# Mutating a nanobody against a gamma-butyrobetaine hydroxylase-like domain

A site built mostly from β-strands poses a double chemical problem. Its backbone offers hydrogen bonds only to a partner that lines up closely, while its side chains mix greasy patches with polar and charged groups. A binder has to accommodate both at once.

The target here is a gamma-butyrobetaine hydroxylase-like N-terminal domain-containing protein from Chloroflexota, and the sequence may cover just one domain of it. The binder is a 126-residue nanobody. All structures and binding effects described here come from computation, and none has been measured at the bench.

Target sequence: MTAPRPKEITLDRTRRMLVVGWQDGHLSEYGWRGLRASCPCAECAGGDENMGRPPDPREFFKTDSPGPRNTLNEVGLVGNYALTLTWGDGHHAGIFNWAFLRGLCPCPQCFPSQSSV

Starting nanobody: EVQLVESGGGLVQPGGSLRLSCAASGRTISNYTMAWFRQAPGQEREFVAGISPSGILILYADSVRGRFTNSRDNSKNTLYLQMNSLRAEDTAVYYCAALRSSATSIAIPEDSYNYWGQGTLVTVSS

The two are predicted to dock like this:
């Protein structure tokens, strides 16, 4: 199964979010701290063997920590399959492919365990 | 209605630089996502760079990231593409495109864009 593709990218500095409108009509809102905590690069994952671990939306429910590390400065496209994110501390090594990014979506439809209460 | 006119294309040697402009008229571009697309002969049109209405989000194709800079000057109603370290594969007709959108968004597919310029040719050859 192919991963859904994004149609529209929105940067919301007021809410500190990256918003992805997907071609299937779904809308994902990603807090910047949670995106940085979810960076899939070897450095952020704690080693090469940790790259490719499944996405975990739980990072988006933790307390925000504003500052350069968690400030999203730039978004880039990698071919037609991923985003790269550049942060205020200069970090830019993570590649967020569409399946990984969609799997991070913290909304109740994509991550229903948070709505069990 | 928005009318878009590109300029600044030309012949340049590999490693050289060019600056493209896209002058908008009819309406201010302050509420418009602006983008550059390019099309080489025999190829499909591809996204090069986008910039949100506020200028806060700027999105680049990986093939140009670090070499091209997309910017806008709302006081002149003009979009710019600074192209540095040009390569033969950058040879294409470059198109400016516009879409009315929210302040911080960029659409990626070309068919999301409602207004298009006529294009300006960039040739990179020795």
């Amino acid at each position: 199964m192919t991963a859904p593709r994004p149609k529209e990218i929105t940067l919301d500095r007021t809410r500190r979010m990256l918003v992805v409108g997907w071609q299937d009509g779904h809308l994902s809102e990603y807090g910047w701290r949670g995106l940085r905590a979810s960076c899939p690069c070897a450095e952020c994952a704690g080693g090469d063997e940790n790259m490719g671990r499944p996405p975990d939306p739980r990072e988006f429910f933790k307390t925000d920590s504003p500052g350069p590390r968690n400030t999203l400065n730039e978004v880039g496209l990698v071919g037609n399959y991923a985003l790269t994110l550049t942060w205020g501390d200069g970090h830019h090594a993570g590649i967020f492919n569409w399946a990984f990014l969609r799997g991070l979506c913290p909304c109740p439809q994509c991550f229903p365990s948070q709505s069990s209460v | 209605e928005v009318q878009l006119v590109e300029s600044g294309g030309g012949l340049v040697q590999p490693g050289g630089s060019l600056r493209l402009s896209c002058a908008a008229s009819g309406r201010t571009i302050s509420n418009y996502t602006m983008a550059w697309f390019r099309q080489a002969p025999g190829q499909e049109r591809e996204f090069v760079a986008g910039i949100s209405p506020s200028g806060i989000l700027i999105l680049y194709a990986d093939s140009v990231r670090g070499r091209f800079t997309n910017s806008r000057d709302n006081s002149k109603n003009t979009l710019y593409l600074q192209m540095n370290s040009l390569r033969a594969e950058d040879t294409a007709v470059y198109y400016c495109a516009a879409l009315r959108s929210s302040a911080t968004s960029i659409a990626i597919p070309e068919d999301s864009y409602n207004y298009w310029g006529q294009g300006t040719l960039v040739t990179v050859s020795s």

Residues are numbered sequentially along each chain, without an antibody numbering scheme. In the starting model, the nanobody's CDR3 runs along the target strand from Lys7 to Leu11, while its framework meets a second strand around target Leu77. CDR2 touches both strands and reaches target Arg13 in a loop. Each design makes one mutation in the nanobody and is compared with the baseline, the best sequence up to that point.

## Design 1: leucine 59 to lysine

With leucine 59 changed to lysine, predicted binding suffers. In the baseline, this CDR2 leucine rests against target Val75, Gly76 and Leu77. The lysine variant cannot be placed on the target with confidence, so its contacts are unknown. A likely cause is the cost of taking a charged amine out of water and setting it against a nonpolar patch. Leucine stays.

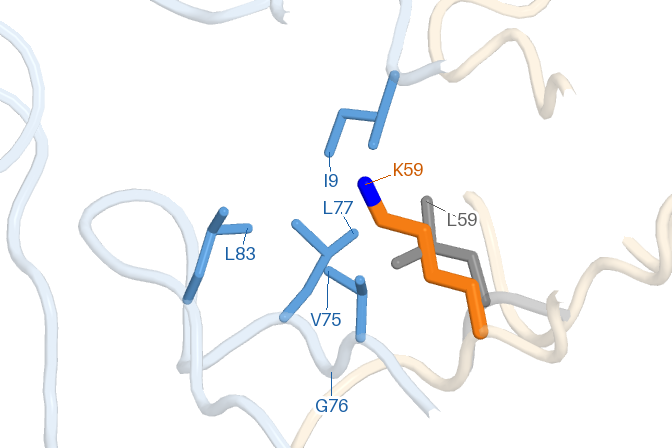
Leucine 59 to lysine beside target Val75, Gly76 and Leu77, with the old side chain gray, the new one orange and target residues blue. Dashes in these pictures mark polar contacts in a single prediction; the discussion ignores those that don't recur across predictions.

## Design 2: isoleucine 56 to phenylalanine

Isoleucine 56 to phenylalanine, against the baseline: predicted equivalent. Ile56 in CDR2 leans on target Arg13, whereas the phenylalanine only grazes it. An aromatic ring can stack with an arginine, but the model shows no such pairing. Since the contact fades at no evident cost, the isoleucine's packing probably contributes little. The baseline is unchanged.

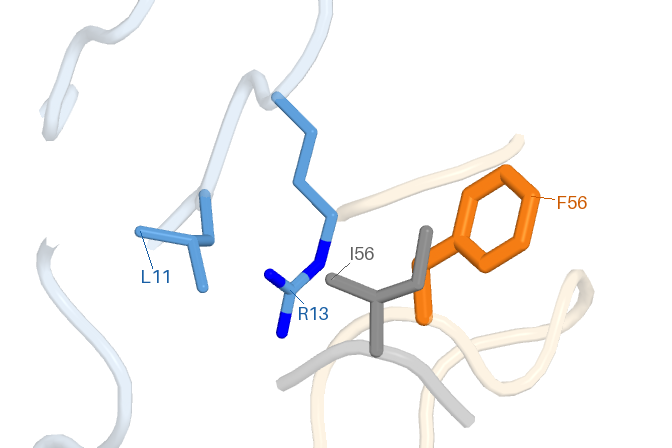
Isoleucine 56 to phenylalanine, with target Leu11 and Arg13.

## Design 3: isoleucine 56 to glycine

For the isoleucine 56 to glycine variant, predicted affinity rises sharply. Side-chain packing against target Arg13 gives way to a hydrogen bond from the binder's backbone to that residue. Over in CDR3, Ile108 also gains contact with target Ile9. Removing bulk may let the loop settle more comfortably and the whole nanobody seat better. Gly56 enters the baseline.

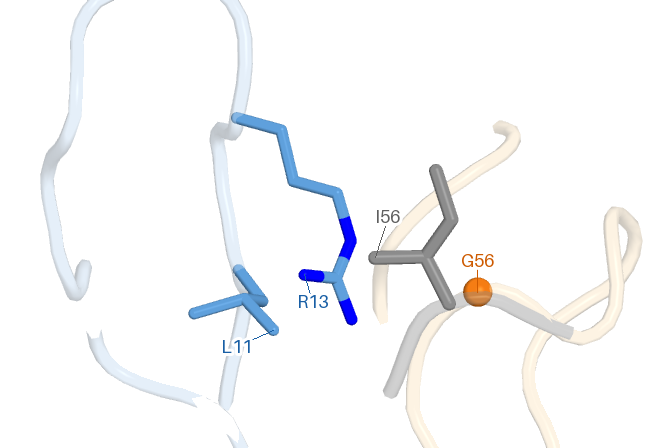
Isoleucine 56 to glycine, shown near target Leu11 and Arg13.

## Design 4: leucine 57 to phenylalanine

On changing leucine 57 to phenylalanine, modelled binding improves. The CDR2 leucine contacts target Ile9, Leu11 and Val75, and the ring in this model lies against Ile9, Thr10 and Leu11. A broad, flat side chain plausibly covers this largely hydrophobic surface more fully. The gain comes even though binder Thr104 loses its backbone pairing with target Leu11. Phe57 is carried forward.

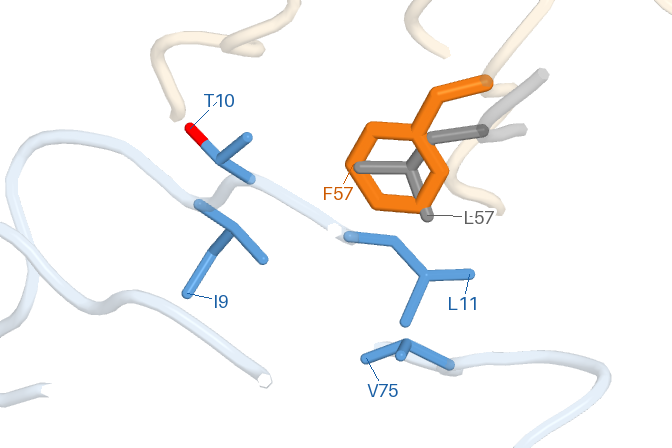
Leucine 57 to phenylalanine among target Ile9, Thr10, Leu11 and Val75.

## Design 5: glycine 55 to glutamate

Glycine 55 to glutamate, compared with the baseline: no predicted difference. Neither residue makes lasting contact with the target from this CDR2 position. The carboxylate presumably stays in water, where it neither pays a burial penalty nor finds a partner. Gly55 is retained.

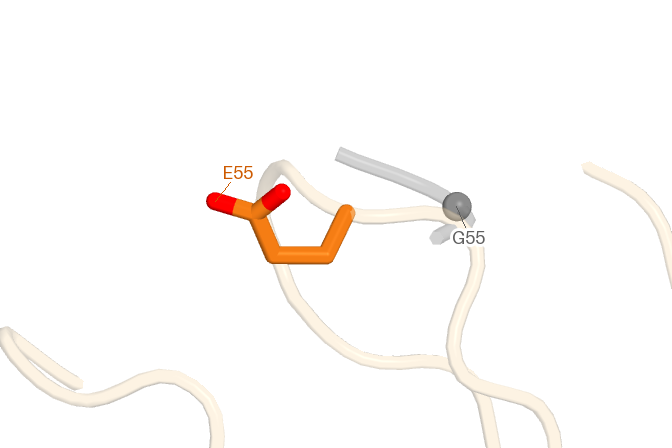
Glycine 55 to glutamate, with the old binder laid onto the new pose and no target residue close enough to draw.

## Design 6: leucine 59 to glycine

For the leucine 59 to glycine variant, computed affinity falls steeply. The baseline leucine covers target Val75 and Gly76, and without it the model finds no dependable binding arrangement. Glycine probably leaves a gap over the patch and may also loosen the binder's backbone. Taken with the lysine result, this suggests that the position needs nonpolar bulk. Leu59 remains.

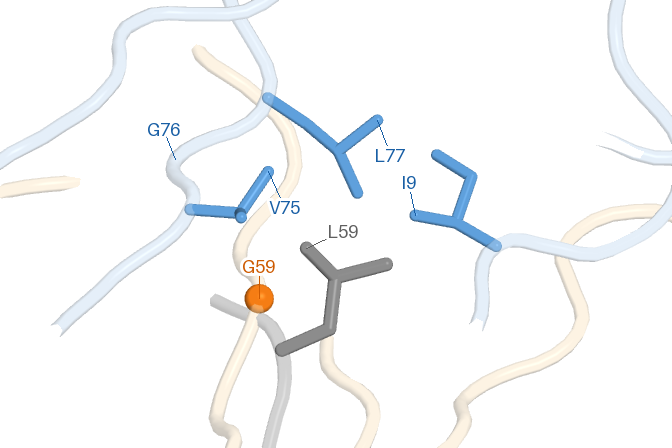
Leucine 59 to glycine, with target Ile9, Val75, Gly76 and Leu77.

## Design 7: isoleucine 106 to phenylalanine

When isoleucine 106 becomes phenylalanine, predicted binding suffers badly. Ile106 in CDR3 pairs backbone to backbone with target Ile9, as neighboring strands do in a sheet. The variant has no trustworthy docked structure. Phenylalanine has the same backbone groups, so the likely trouble is a ring too large to let the strands meet. The mutation is dropped.

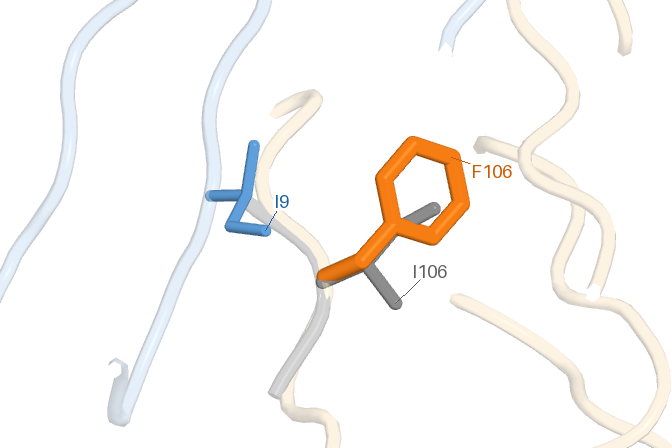
Isoleucine 106 to phenylalanine next to target Ile9.

## Design 8: threonine 104 to leucine

Threonine 104 to leucine, against the baseline: predicted far worse. This CDR3 threonine only brushes target Ile9 and Thr10, yet with leucine the placement of the binder becomes uncertain. Such light contacts do not explain so large a loss. Threonine's hydroxyl or compact branched shape may help hold the loop in its binding conformation. Thr104 stays.

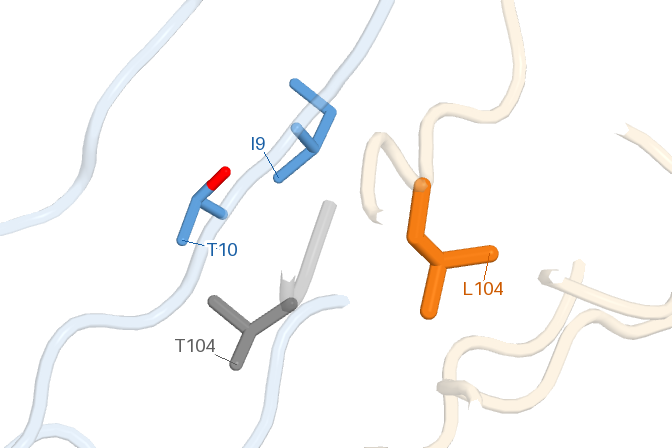
Threonine 104 to leucine near target Ile9 and Thr10, with the variant laid onto the earlier design's pose.

## Design 9: isoleucine 106 to valine

For the isoleucine 106 to valine variant, predicted affinity rises. The backbone pairing with target Ile9 persists, and nearby binder Thr104 gains a backbone hydrogen bond to target Thr10. Valine keeps the nonpolar, β-branched character that suits an extended strand, but is one carbon smaller. That trimming may let CDR3 sit more snugly, which would fit the loss seen with phenylalanine. Val106 joins the baseline.

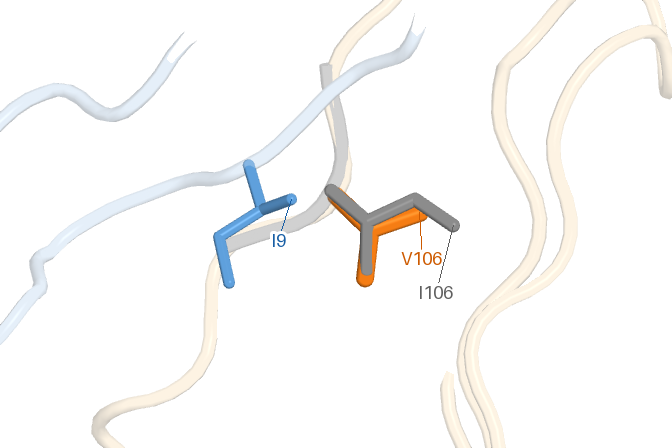
Isoleucine 106 to valine beside target Ile9.

## Design 10: serine 105 to threonine

With serine 105 changed to threonine, modelled binding is essentially unaffected. The CDR3 serine hydrogen-bonds to target Glu8 and lies against Glu8 and Thr10. Threonine still touches Glu8, but hydrogen-bonds to Thr10 instead.

The neighbors adjust as well. Binder Thr104 trades its bond to target Thr10 for bonds to the backbone of Leu11, and binder Phe57 loses contact with Thr10. These exchanges appear to cancel, suggesting that either small hydroxyl side chain suits this polar spot. Ser105 is kept.

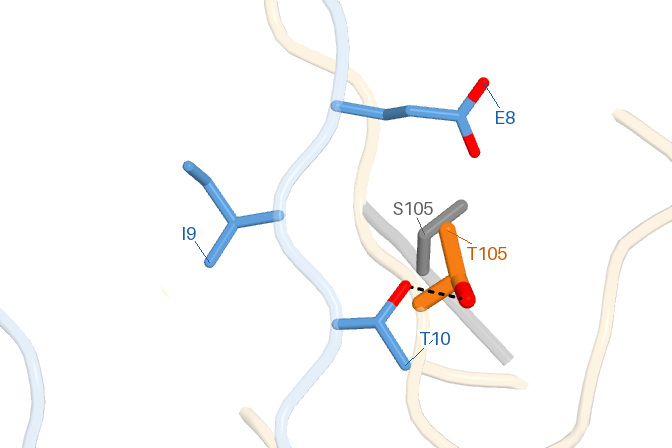
Serine 105 to threonine, with target Glu8, Ile9 and Thr10.

## Design 11: leucine 59 to phenylalanine

Leucine 59 to phenylalanine, relative to the baseline: predicted about equal. The ring keeps leucine's contacts with target Val75 and Gly76 and extends to Ile9, Leu77 and Leu83. Meanwhile, binder Phe57 loses the contact it has with target Val75 in the current baseline, and binder Ile108 loses target Leu77. The larger residue seems to take over surface that its neighbors already cover, so a wider reach brings no net benefit. Leucine is retained.

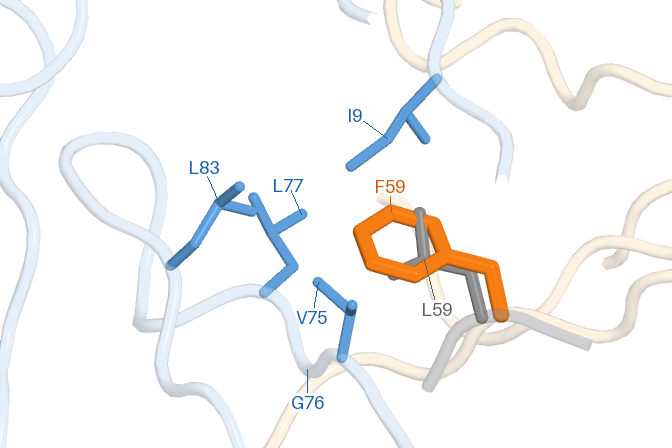
Leucine 59 to phenylalanine amid target Ile9, Val75, Gly76, Leu77 and Leu83.

## Design 12: glycine 56 to phenylalanine

For the glycine 56 to phenylalanine variant, expected affinity falls. Both residues make only glancing contact with target Arg13, as the hydrogen bond seen when glycine first appeared is not evident in the current baseline. Contacts therefore do not account for the loss. Phenylalanine matches isoleucine in the earlier comparison and trails glycine here, which points to bulk as the liability. Gly56 stays.

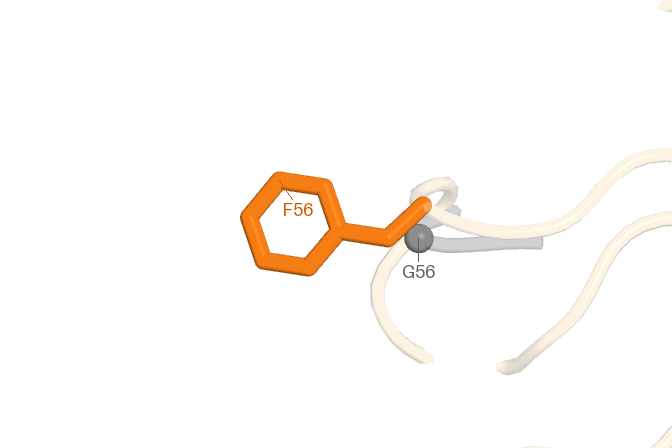
Glycine 56 to phenylalanine, with no target residue near enough to be drawn.

## Design 13: proline 109 to glycine

On replacing proline 109 with glycine, predicted binding suffers. The CDR3 proline sits against target Lys7, which glycine hardly reaches. Binder Thr104 also loses its hydrogen bond to target Thr10, and binder Ile108 its contact with target Ile9. Proline restricts the backbone while glycine frees it, so these losses may reflect a slacker loop as well as a missing side chain. Pro109 remains.

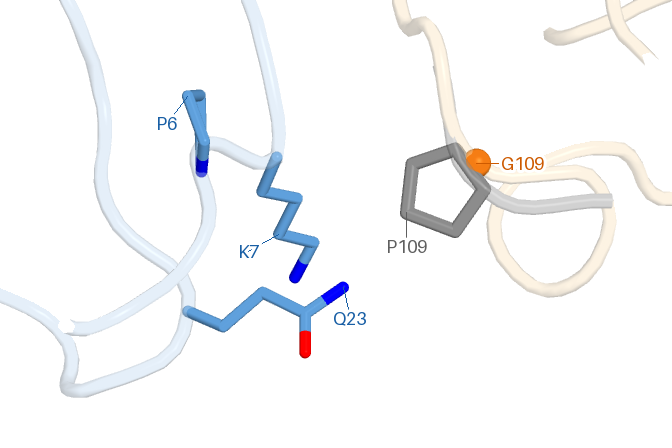
Proline 109 to glycine, with target Pro6, Lys7 and Gln23.

## Design 14: valine 106 to threonine

Valine 106 to threonine, against the baseline: predicted much worse. Valine pairs through its backbone with target Ile9, while the threonine variant yields no reliable complex. The two side chains are nearly the same shape, with a hydroxyl replacing a methyl, so polarity is the likely problem. The hydroxyl may be shielded from water with nothing to bond to. Valine is kept.

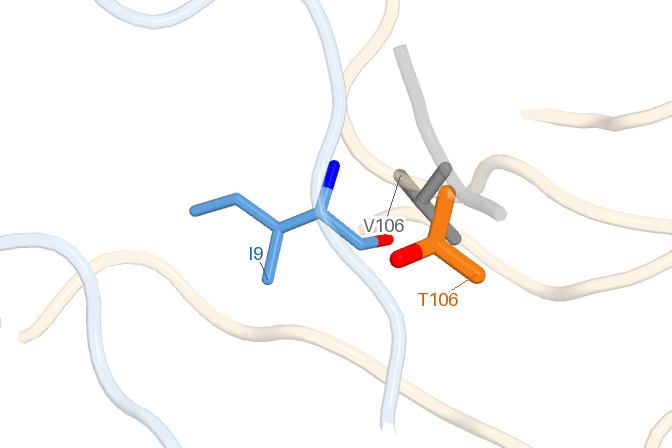
Valine 106 to threonine by target Ile9, with the variant laid onto the earlier design's pose.

## Design 15: glycine 56 to alanine

For the glycine 56 to alanine variant, computed affinity stays level. Alanine, like glycine, scarcely touches target Arg13. Because a methyl group is tolerated, the advantage over isoleucine and phenylalanine probably comes from small size more than from backbone angles peculiar to glycine. The baseline keeps Gly56.

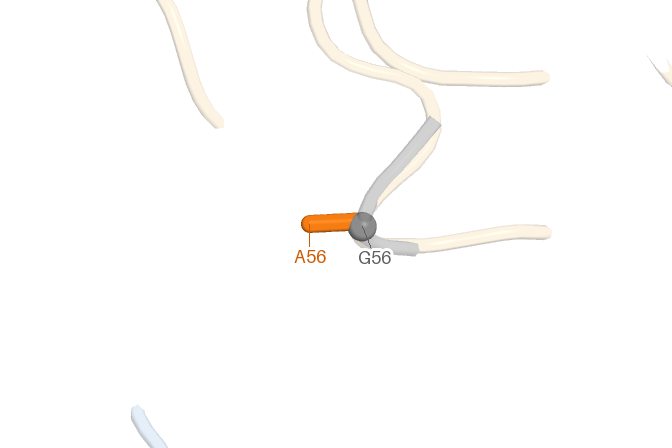
Glycine 56 to alanine, where no target residue lies close enough to be shown.

## Design 16: valine 106 to glutamate

With valine 106 changed to glutamate, predicted binding suffers severely. In place of the baseline's backbone pairing with target Ile9, the model gives no credible placement of the binder. Glutamate is longer, charged and less inclined to form a strand. Its result agrees with the inference from phenylalanine and threonine that this position is both cramped and nonpolar. Val106 stays.

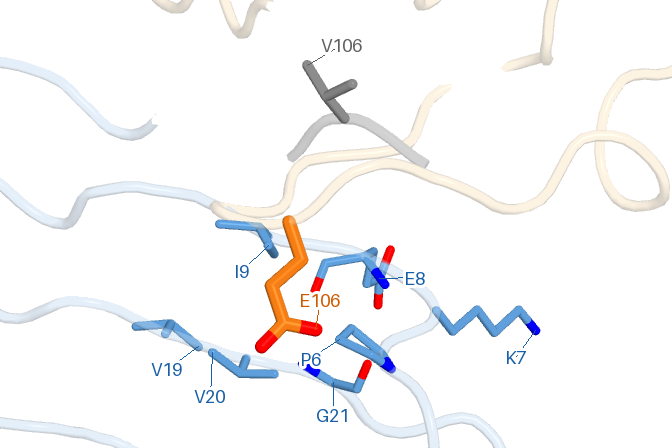
Valine 106 to glutamate near target Lys7, Glu8 and Ile9, with the variant laid onto the earlier design's pose.

## The resulting nanobody

The best design overall is design 9, which combines isoleucine 56 to glycine, leucine 57 to phenylalanine and isoleucine 106 to valine. It is predicted to bind far better than the starting nanobody, and its interface is modelled with confidence.

Final sequence: EVQLVESGGGLVQPGGSLRLSCAASGRTISNYTMAWFRQAPGQEREFVAGISPSGGFILYADSVRGRFTNSRDNSKNTLYLQMNSLRAEDTAVYYCAALRSSATSVAIPEDSYNYWGQGTLVTVSS

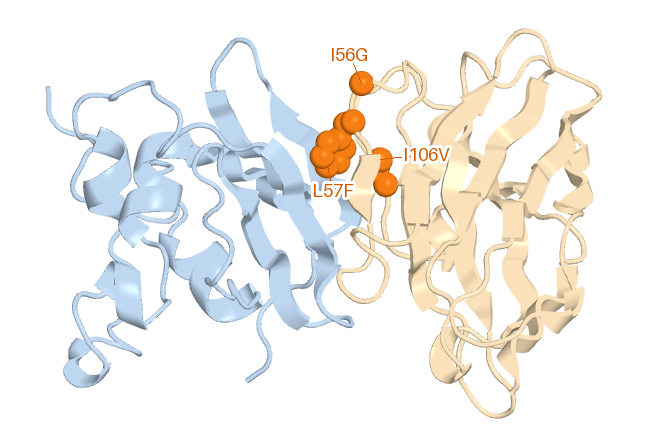
The whole final complex, with the target pale blue, the binder pale orange and the side chains that differ from the start as orange spheres.

## What this target wants from a binder

The predictions favor a CDR3 that pairs with the target's strand, with binder Val106 bonding to the backbone of Ile9 and binder Ile108 to that of Lys7. Position 106 does best with a compact, nonpolar, β-branched side chain. Around it, the models favor keeping Thr104 and Pro109, with serine or threonine at 105 facing target Glu8 and Thr10.

In CDR2, they favor phenylalanine at 57 over target Ile9, Leu11 and Val75, and leucine or phenylalanine at 59 over target Val75 and Gly76. Position 56 does best as glycine or alanine, while position 55 accepts glutamate without benefit.

The framework completes the modelled interface. Binder Phe47 rests on target Leu77, and binder Tyr60 and Asp62 pair with that residue's backbone. Binder Arg65 forms a salt bridge with target Glu74 and a hydrogen bond with target Thr86. None of these positions is mutated here, so their side-chain preferences remain untested.

The predictions argue against bulk at 56, lysine or glycine at 59, leucine at 104, glycine at 109, and aromatic, polar or charged side chains at 106.